# Reading an Interface One Mutation at a Time: A Helical Minibinder on Ribosomal Protein bL9c

The target was the large ribosomal subunit protein bL9c from Gigartinales, a component of the chloroplast ribosome; the sequence used may be one domain of it.

Target sequence: MKKSIEIILTNSNNQLGKRGDIIKVASGYAFNYLIPKHLAELVTKGKLKHHHMIQRIEDKQLKEKAIQARKIQTQLQKISKISISKKFGERQQIFGSINEKEILNTIFNYTGQKFEKKQIKLQEIKNLGIYHINIQILNNISVEIKLQILPKLKGYI

The binder was a 91-residue helical minibinder.

Starting design: DREWIRELESLFRILKRVLEENGKDVKGATGVFRSVARSMKRIIKRISEREVRLILEFLVMRLKLVEESGDASDLEDALEEFEKFIRSLKQ

Computed backbone of the complex, before any changes:
Amino acid sequence: MKKSIEIILTNSNNQLGKRGDIIKVASGYAFNYLIPKHLAELVTKGKLKHHHMIQRIEDKQLKEKAIQARKIQTQLQKISKISISKKFGERQQIFGSINEKEILNTIFNYTGQKFEKKQIKLQEIKNLGIYHINIQILNNISVEIKLQILPKLKGYI
Amino acid sequence: DREWIRELESLFRILKRVLEENGKDVKGATGVFRSVARSMKRIIKRISEREVRLILEFLVMRLKLVEESGDASDLEDALEEFEKFIRSLKQ
Repeated sequence: MKKSIEIILTNSNNQLGKRGDIIKVASGYAFNYLIPKHLAELVTKGKLKHHHMIQRIEDKQLKEKAIQARKIQTQLQKISKISISKKFGERQQIFGSINEKEILNTIFNYTGQKFEKKQIKLQEIKNLGIYHINIQILNNISVEIKLQILPKLKGYI
Repeated sequence: DREWIRELESLFRILKRVLEENGKDVKGATGVFRSVARSMKRIIKRISEREVRLILEFLVMRLKLVEESGDASDLEDALEEFEKFIRSLKQ
């Protein structure tokens, strides 16, 4: 029966993991290669305690981030739509284009929430109409918002 | 001079009544949306101003979307734009 031991990686390794990871390996591999080469070190009670404490802190931070993302999701769901007025021509075609920056600025004006361009996926909008956009708040948390591209009315000026 | 503006106001009031008399679902008013859209298309033919015609064509498209969805929120959004448009014509 060959013994397995737990080690902590001191350097990142494409095959074994990242620096700081705790992994189980054969004792011979650890004692004859990894530890002498300064690629890992033995896990002590103190290091294991520290690792568990760090993991617990990271887990708490992830939960807090998810809670905040859900709050933002709920806020965006309440507005349900945003509107942008554009000059237009034949066949409802708009002059110019709608880009991510314009949409994000409109969302900020409605909600006070700032998002980056990479958080939305947008096809090119060429016409007046009703569109649906998806905003990625966190990895598994997103929201769909209705985007209205409306005619700019001459008489209102 | 522009009597078709009063016709548009009448059509607006018809649609507003549909919203007031129905809950979240306006699927039962499909015939009303079709009738209003036809009336708006007839009005469009009588308008000389190109920009006004294009805005009315957009509003007709909005009503078609309401008919397809049956969602009162889509009707409410369309009525908001319709009211803004009518107000702009009277200024």

Two binder helices faced the target. On helix 3, Arg50 formed a salt bridge with the target's Glu90, and Glu51 lay against Lys154. Leu54 covered Phe88, Gly89 and Glu90, while its backbone hydrogen-bonded to Gln92. Ile55 met Phe88, Pro151 and Leu153. Phe58 sat on Gln92, Leu128, Leu150 and Pro151, and Arg62 rested on Ile130 and hydrogen-bonded to Gln148.

Helix 4 brought mostly acids. Asp74 paired with the target's Lys146, Asp77 with Lys81 and Lys146, and Glu80 with Lys81. Glu81 touched Leu150.

Each mutant below was compared with the reference, meaning the best design so far. Structures and outcomes alike were computed with a structure prediction model, not measured.

## Glu57Lys/Phe58Asn/Arg62Leu

Under Glu57Lys/Phe58Asn/Arg62Leu, predicted binding to the target was far worse, so the reference stayed as it was. In the reference, Glu57 only grazed the target's Gln92, Phe58 covered Gln92, Leu128, Leu150 and Pro151, and Arg62 met Ile130 and Gln148. The mutant could not be placed reliably, so its new contacts are unknown. One plausible factor is that polar Asn58 suits the greasy Leu128 and Leu150 less well than phenylalanine, but the three mutations were not separated.

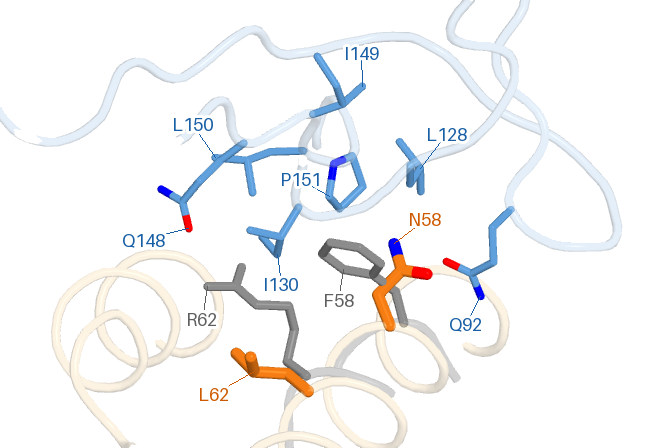
Phe58Asn and Arg62Leu on the binder, with the mutant laid onto the earlier design's pose, near target residues Gln92, Leu128, Ile130, Gln148 and Leu150; old side chains are gray, new ones orange and target residues blue. Dashes in these pictures mark polar contacts in a single prediction; the description keeps to bonds found in a majority of the models.

## Glu57Phe/Phe58Tyr/Asp74Arg

The Glu57Phe/Phe58Tyr/Asp74Arg mutation was predicted to compromise affinity for the target severely, and it was not carried forward. Tyr58 kept the aromatic ring of Phe58 but added a hydroxyl, and Phe57 replaced an acid at the edge of the contact with Gln92. Asp74 had formed a salt bridge with the target's Lys146; arginine there would probably repel that lysine. This may have contributed, though no trustworthy pose emerged and the shares cannot be divided.

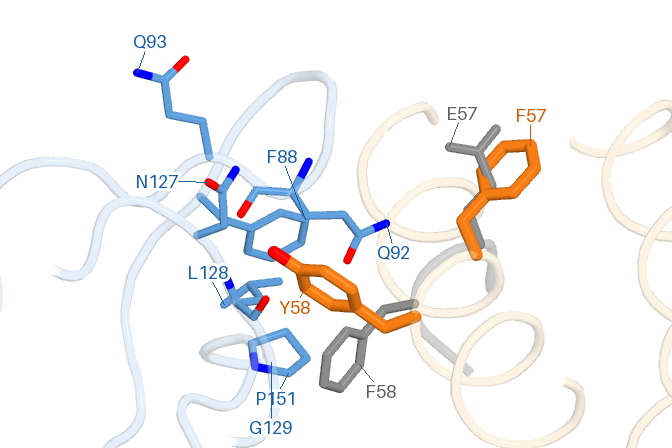
Glu57Phe and Phe58Tyr on the binder, with the mutant laid onto the earlier design's pose, near target residues Phe88, Gln92, Leu128 and Pro151.

## Glu57Asn

Following Glu57Asn, predicted binding to the target was greatly reduced, and the reference was kept. This mutation stood alone, so the loss belongs to it. Asparagine removed the negative charge of Glu57, a helix 3 residue that made only slight contact with the target's Gln92. So small a contact does not explain so large an effect, and the model offered no dependable pose for the mutant.

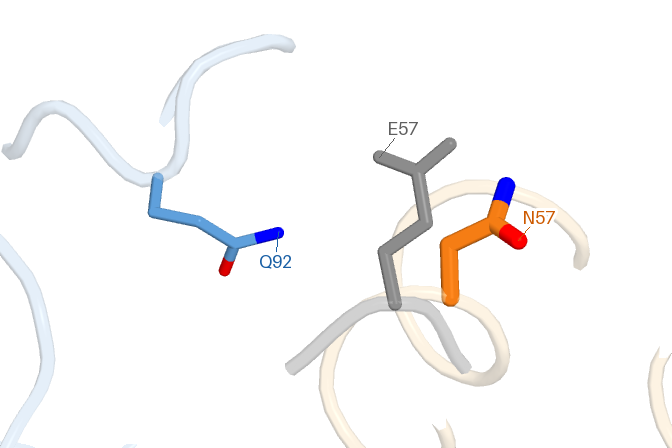
Glu57Asn on the binder, beside the target's Gln92.

## Arg50Gly/Glu80Arg/Arg87Pro

As for Arg50Gly/Glu80Arg/Arg87Pro, this binder was predicted to hold the target much more loosely, and the reference did not change. Glycine removed the side chain that had paired with the target's Glu90. Arg80 replaced the acid that had paired with Lys81, and Pro87 entered helix 4 at a position without steady target contact. Placing arginine near Lys81 probably set like charges against each other. The mutant's placement was too uncertain to show which change mattered most.

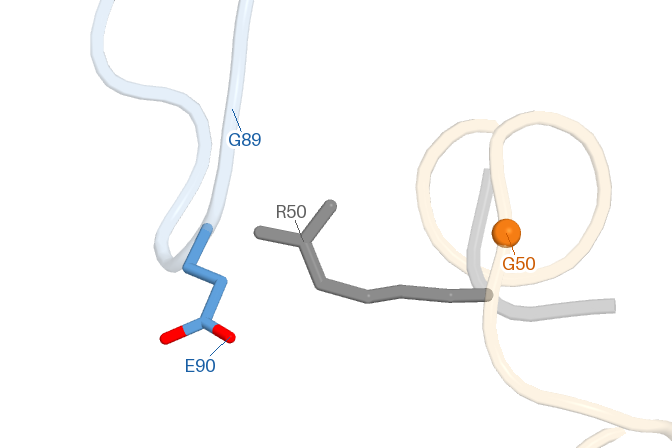
Arg50Gly on the binder, near target residues Gly89 and Glu90.

## Phe58Val/Met61Trp/Ser88Asp

For the mutation Phe58Val/Met61Trp/Ser88Asp, the predicted binding call was strongly weakened relative to the reference, which remained in place. Valine is much smaller than the Phe58 it replaced, and so probably covered less of the target's Leu128, Leu150 and Pro151. Met61 had no steady target contact, and Ser88, on helix 4, only brushed Leu153 and Gly155. With no reliable pose for the mutant, the effects of Trp61 and Asp88 remain unresolved.

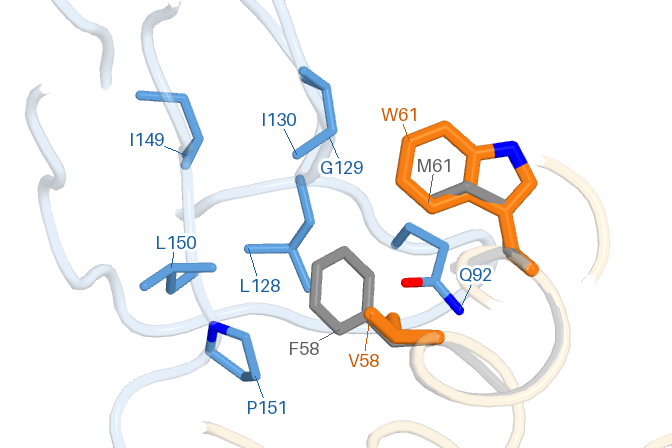
Phe58Val and Met61Trp on the binder, with the mutant laid onto the earlier design's pose, near target residues Gln92, Leu128, Ile130, Leu150 and Pro151.

## Glu68Ala

With Glu68Ala in place, the target was predicted to be engaged worse than by the reference, so glutamate was retained. The loss was plain rather than large. Glu68 lies on helix 3 and had no steady contact with the target, so the interface does not explain why swapping its charged side chain for a small methyl group mattered. The mutant's pose was also uncertain.

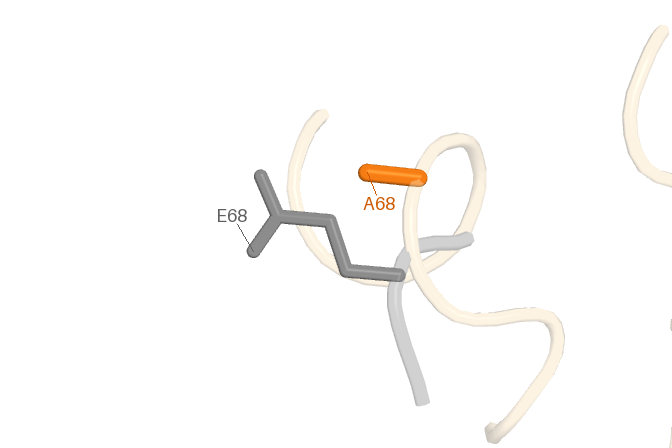
Glu68Ala on the binder, where no target residue is close enough to be drawn.

## Leu65Ile

Under Leu65Ile, predicted binding to the target was essentially unaffected, and leucine was kept. Leu65 had only skimmed the target's Ile130 from helix 3, whereas Ile65 rested on it more fully. Both side chains are hydrophobic and similar in size, which probably explains why the exchange made little difference.

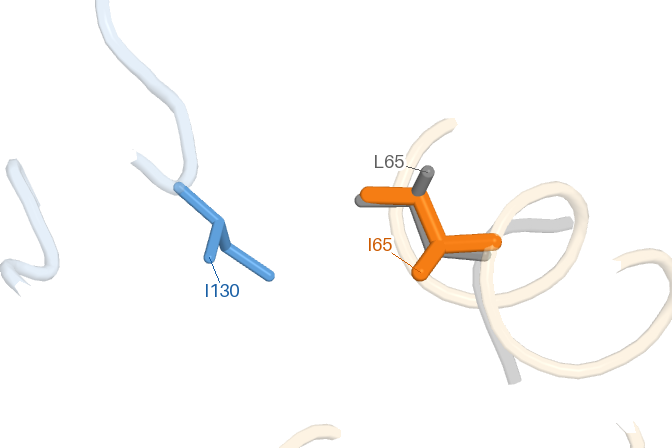
Leu65Ile on the binder, beside the target's Ile130.

## Ser88His

The Ser88His mutation was predicted to boost affinity for the target by a large margin, and the mutant became the new reference. Small Ser88 had barely met the target's Leu153 and Gly155; His88 lay against Leu153 and Lys154. The larger aromatic ring probably covered more of this loop.

Other contacts shifted too. Arg50 gained Tyr156, and the Glu51 side chain gained hydrogen bonds to the backbone of Lys154 and Gly155. Leu54 lost Gly89, and Ile55 lost Leu153. The gain came from a single mutation, but its contact changes were spread across both helices.

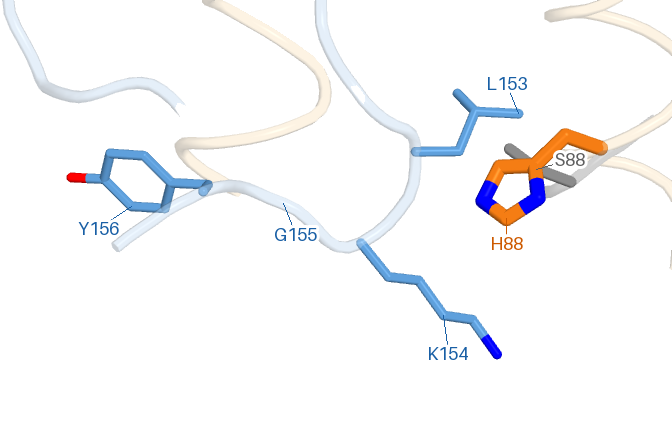
Ser88His on the binder, near target residues Leu153, Lys154, Gly155 and Tyr156.

## Leu54Met/Glu57Arg/Phe58His

Following Leu54Met/Glu57Arg/Phe58His, predicted binding to the target was greatly reduced, so the reference with His88 stood. In it, Leu54 met the target's Phe88, Glu90 and Tyr156, with a backbone hydrogen bond to Gln92. Phe58 covered Gln92, Leu128, Gly129, Leu150 and Pro151. Histidine is more polar than phenylalanine and probably suited that hydrophobic patch less well. Arg57 also reversed the charge of Glu57, and no mutant pose was clear enough to apportion the loss.

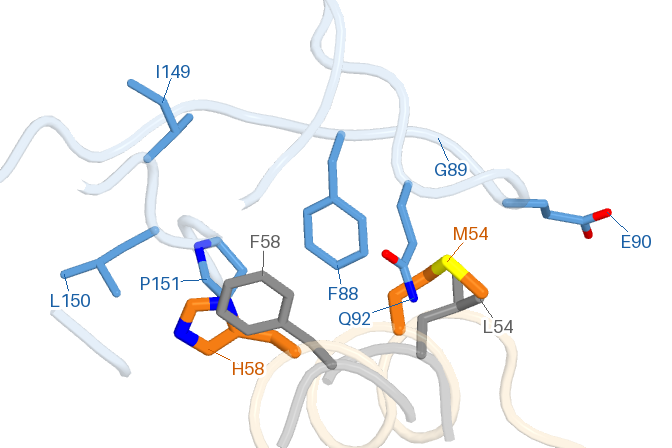
Leu54Met and Phe58His on the binder, near target residues Phe88, Glu90, Gln92, Leu150 and Pro151.

## Glu51Arg/Leu54Val/Glu81Phe

As for Glu51Arg/Leu54Val/Glu81Phe, this binder was predicted to hold the target more tightly, and all three mutations were carried forward with His88. Glu51 had touched the target's Lys154 and Tyr156 and hydrogen-bonded to the backbone of Lys154 and Gly155. Arg51 instead covered Phe88, Tyr156 and Ile157, and its side chain hydrogen-bonded to the backbone of Tyr156.

Val54 kept Phe88 and Glu90 and gained packing on Gln92, but lost Tyr156 and the backbone hydrogen bond. Phe81 extended Glu81's contact with Leu150 to Pro151 and Leu153, probably because an aromatic ring suits these hydrophobic neighbors better than a charged acid.

Elsewhere, Arg50 regained packing on Glu90 but lost Tyr156, Ile55 reached Ile157, and His88 hydrogen-bonded to the backbone of Ile157. Phe58 lost Gly129, and Leu65 lost Ile130. The improvement belongs to the trio, not to any one member.

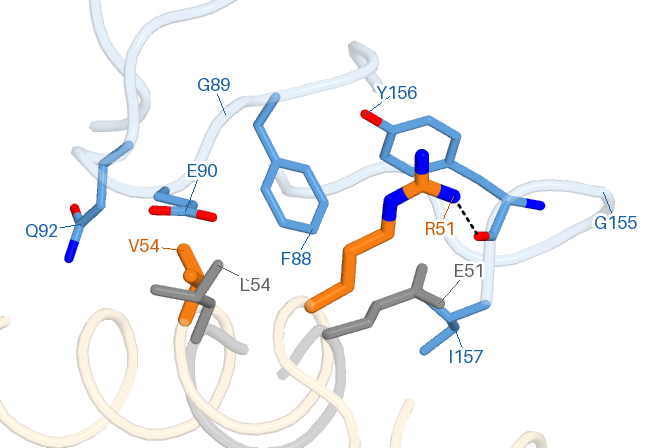
Glu51Arg and Leu54Val on the binder, near target residues Phe88, Glu90, Gln92, Tyr156 and Ile157.

## Asp77Leu

For the mutation Asp77Leu, the predicted binding call was about unchanged relative to the reference, and aspartate was kept. Asp77 had formed salt bridges with the target's Lys81 and Lys146. Leu77 gave up both, but packed against Lys81 and Gln148. The added packing may have offset the lost charge pairing.

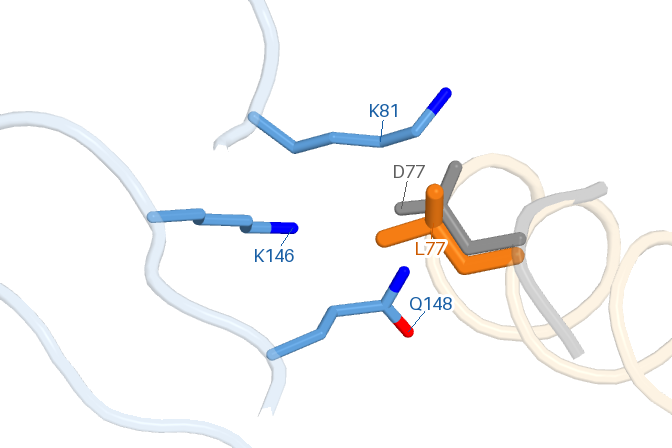
Asp77Leu on the binder, near target residues Lys81, Lys146 and Gln148.

## His88Ser

With His88Ser in place, the target was predicted to be engaged about as well as by the reference, which kept histidine. Ser88 still touched the target's Ile157, but lost Leu153 and the hydrogen bond to the backbone of Ile157. Arg51 also lost its contact with Ile157. Phe81 already covered Leu153, which may have made His88 less critical than it was before the three preceding changes were adopted.

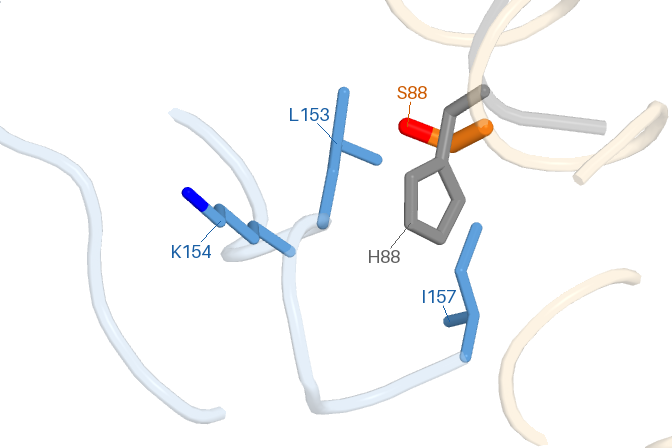
His88Ser on the binder, near target residues Leu153, Lys154 and Ile157.

## Arg51Asn/Glu57Asp/Phe81Tyr

Under Arg51Asn/Glu57Asp/Phe81Tyr, predicted binding to the target was largely unaffected, and none of the three was adopted. Asn51 kept the target's Phe88 and the hydrogen bond to the backbone of Tyr156, but lost packing on Tyr156 and Ile157. Asp57 preserved the negative charge and the slight contact with Gln92.

Tyr81 retained Leu150, Pro151 and Leu153 and added a hydrogen bond to the backbone of Pro151. Val52 and Leu89 gained Ile157, while His88 lost its hydrogen bond there. These gains and losses may have roughly balanced.

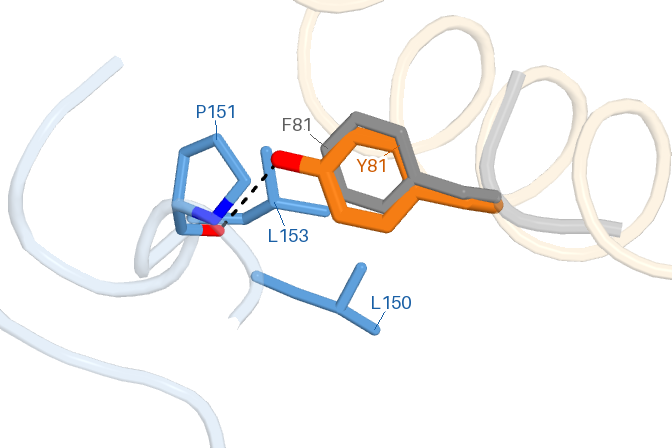
Phe81Tyr on the binder, near target residues Leu150, Pro151 and Leu153.

## Glu80Asn

The Glu80Asn mutation was predicted to spare affinity for the target, leaving the outcome about level, and glutamate was retained. Asn80 lost the salt bridge with the target's Lys81 and made no steady contact in its place. Asp77 also paired with Lys81, which may explain why the loss was tolerated.

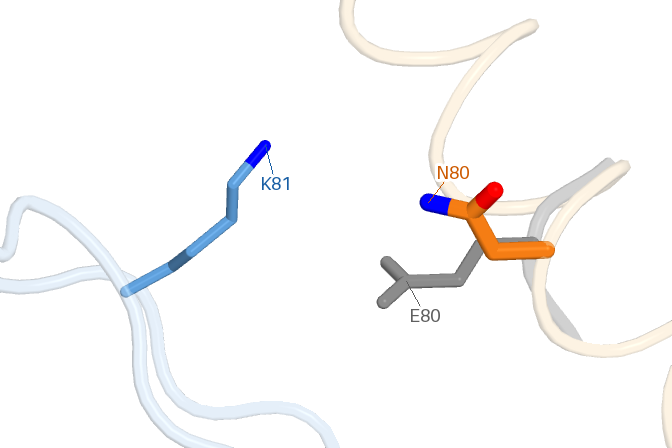
Glu80Asn on the binder, beside the target's Lys81.

## Arg50Lys/Arg62Glu/Phe85Arg

Following Arg50Lys/Arg62Glu/Phe85Arg, predicted binding to the target was greatly reduced, and the reference was kept. Lys50 preserved the positive charge facing the target's Glu90. Glu62 reversed the charge of a residue that had met Ile130 and hydrogen-bonded to Gln148. Arg85 replaced an aromatic ring resting on Ile157, and a charged side chain was probably a poorer partner there. The pose was not dependable, so the damage cannot be assigned.

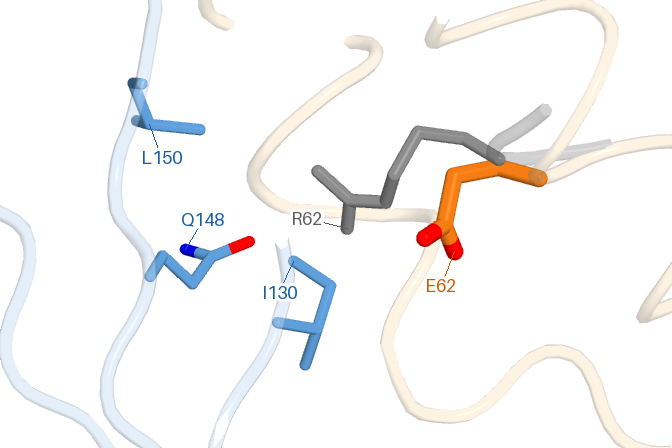
Arg62Glu on the binder, with the mutant laid onto the earlier design's pose, near target residues Ile130, Gln148 and Leu150.

## Phe58Met/Arg62His/Phe81Trp

As for Phe58Met/Arg62His/Phe81Trp, this binder was predicted to hold the target more loosely, a plain loss, and the mutations were dropped. Here the new contacts were visible. Met58 kept the target's Leu128 and Pro151 but lost Leu150. His62 kept Ile130 but lost the hydrogen bond to Gln148. Trp81 kept Leu150 and Pro151 but lost Leu153, and Asp77 no longer packed on Lys81. Together these lost contacts probably account for the weaker prediction, though not for each mutation's share.

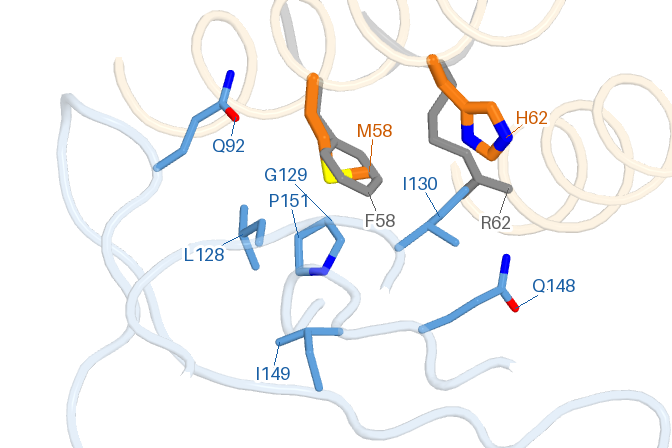
Phe58Met and Arg62His on the binder, near target residues Gln92, Leu128, Ile130, Gln148 and Pro151.

## The final design

The best design carried Glu51Arg, Leu54Val, Glu81Phe and Ser88His. It was predicted to bind far better than the starting design, with a confidently modelled interface. Whether it binds in reality is unknown.

Final design: DREWIRELESLFRILKRVLEENGKDVKGATGVFRSVARSMKRIIKRISERRVRVILEFLVMRLKLVEESGDASDLEDALEFFEKFIRHLKQ

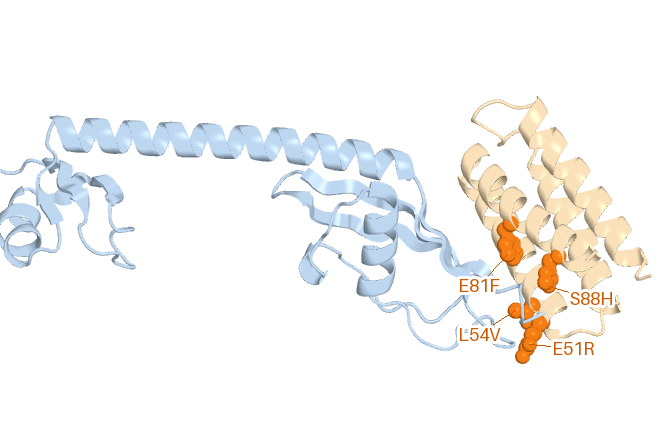
The whole final complex, with the target pale blue, the binder pale orange and the side chains that differ from the start shown as orange spheres.

## What this target wants from a binder

The predictions favor a hydrophobic center flanked by charged and polar contacts. Position 58 appears to want phenylalanine, set against the target's Leu128, Leu150 and Pro151. Asparagine, tyrosine, valine, histidine and methionine all appeared there in weaker mutants, though always with other changes. Position 81 favors phenylalanine, with tyrosine tolerated in one combination; tryptophan appeared only in a weaker one. Phe85 is best kept on Ile157, since its replacement by arginine accompanied a large loss.

On helix 3, Arg50 and Arg62 are worth keeping for Glu90 and Gln148, respectively; every mutant that altered either was predicted to be weaker, always in combination. Arg51 and Val54 belonged to an improving trio, so their separate value is unproven, and Asn51 was tolerated alongside other changes. An acid at position 57 looks prudent: asparagine alone was costly, while aspartate was tolerated in combination. Glu68 also merits keeping, although the contacts explain neither position.

On helix 4, acids suit the target's Lys81 and Lys146, but not every salt bridge was essential: Asp77Leu and Glu80Asn each left the prediction about level. Arginine at 74 or 80 is best avoided, as both appeared in much weaker mutants. His88 helped greatly in the starting context but mattered little once Arg51, Val54 and Phe81 were present, a reminder that a residue's value depends on its neighbors.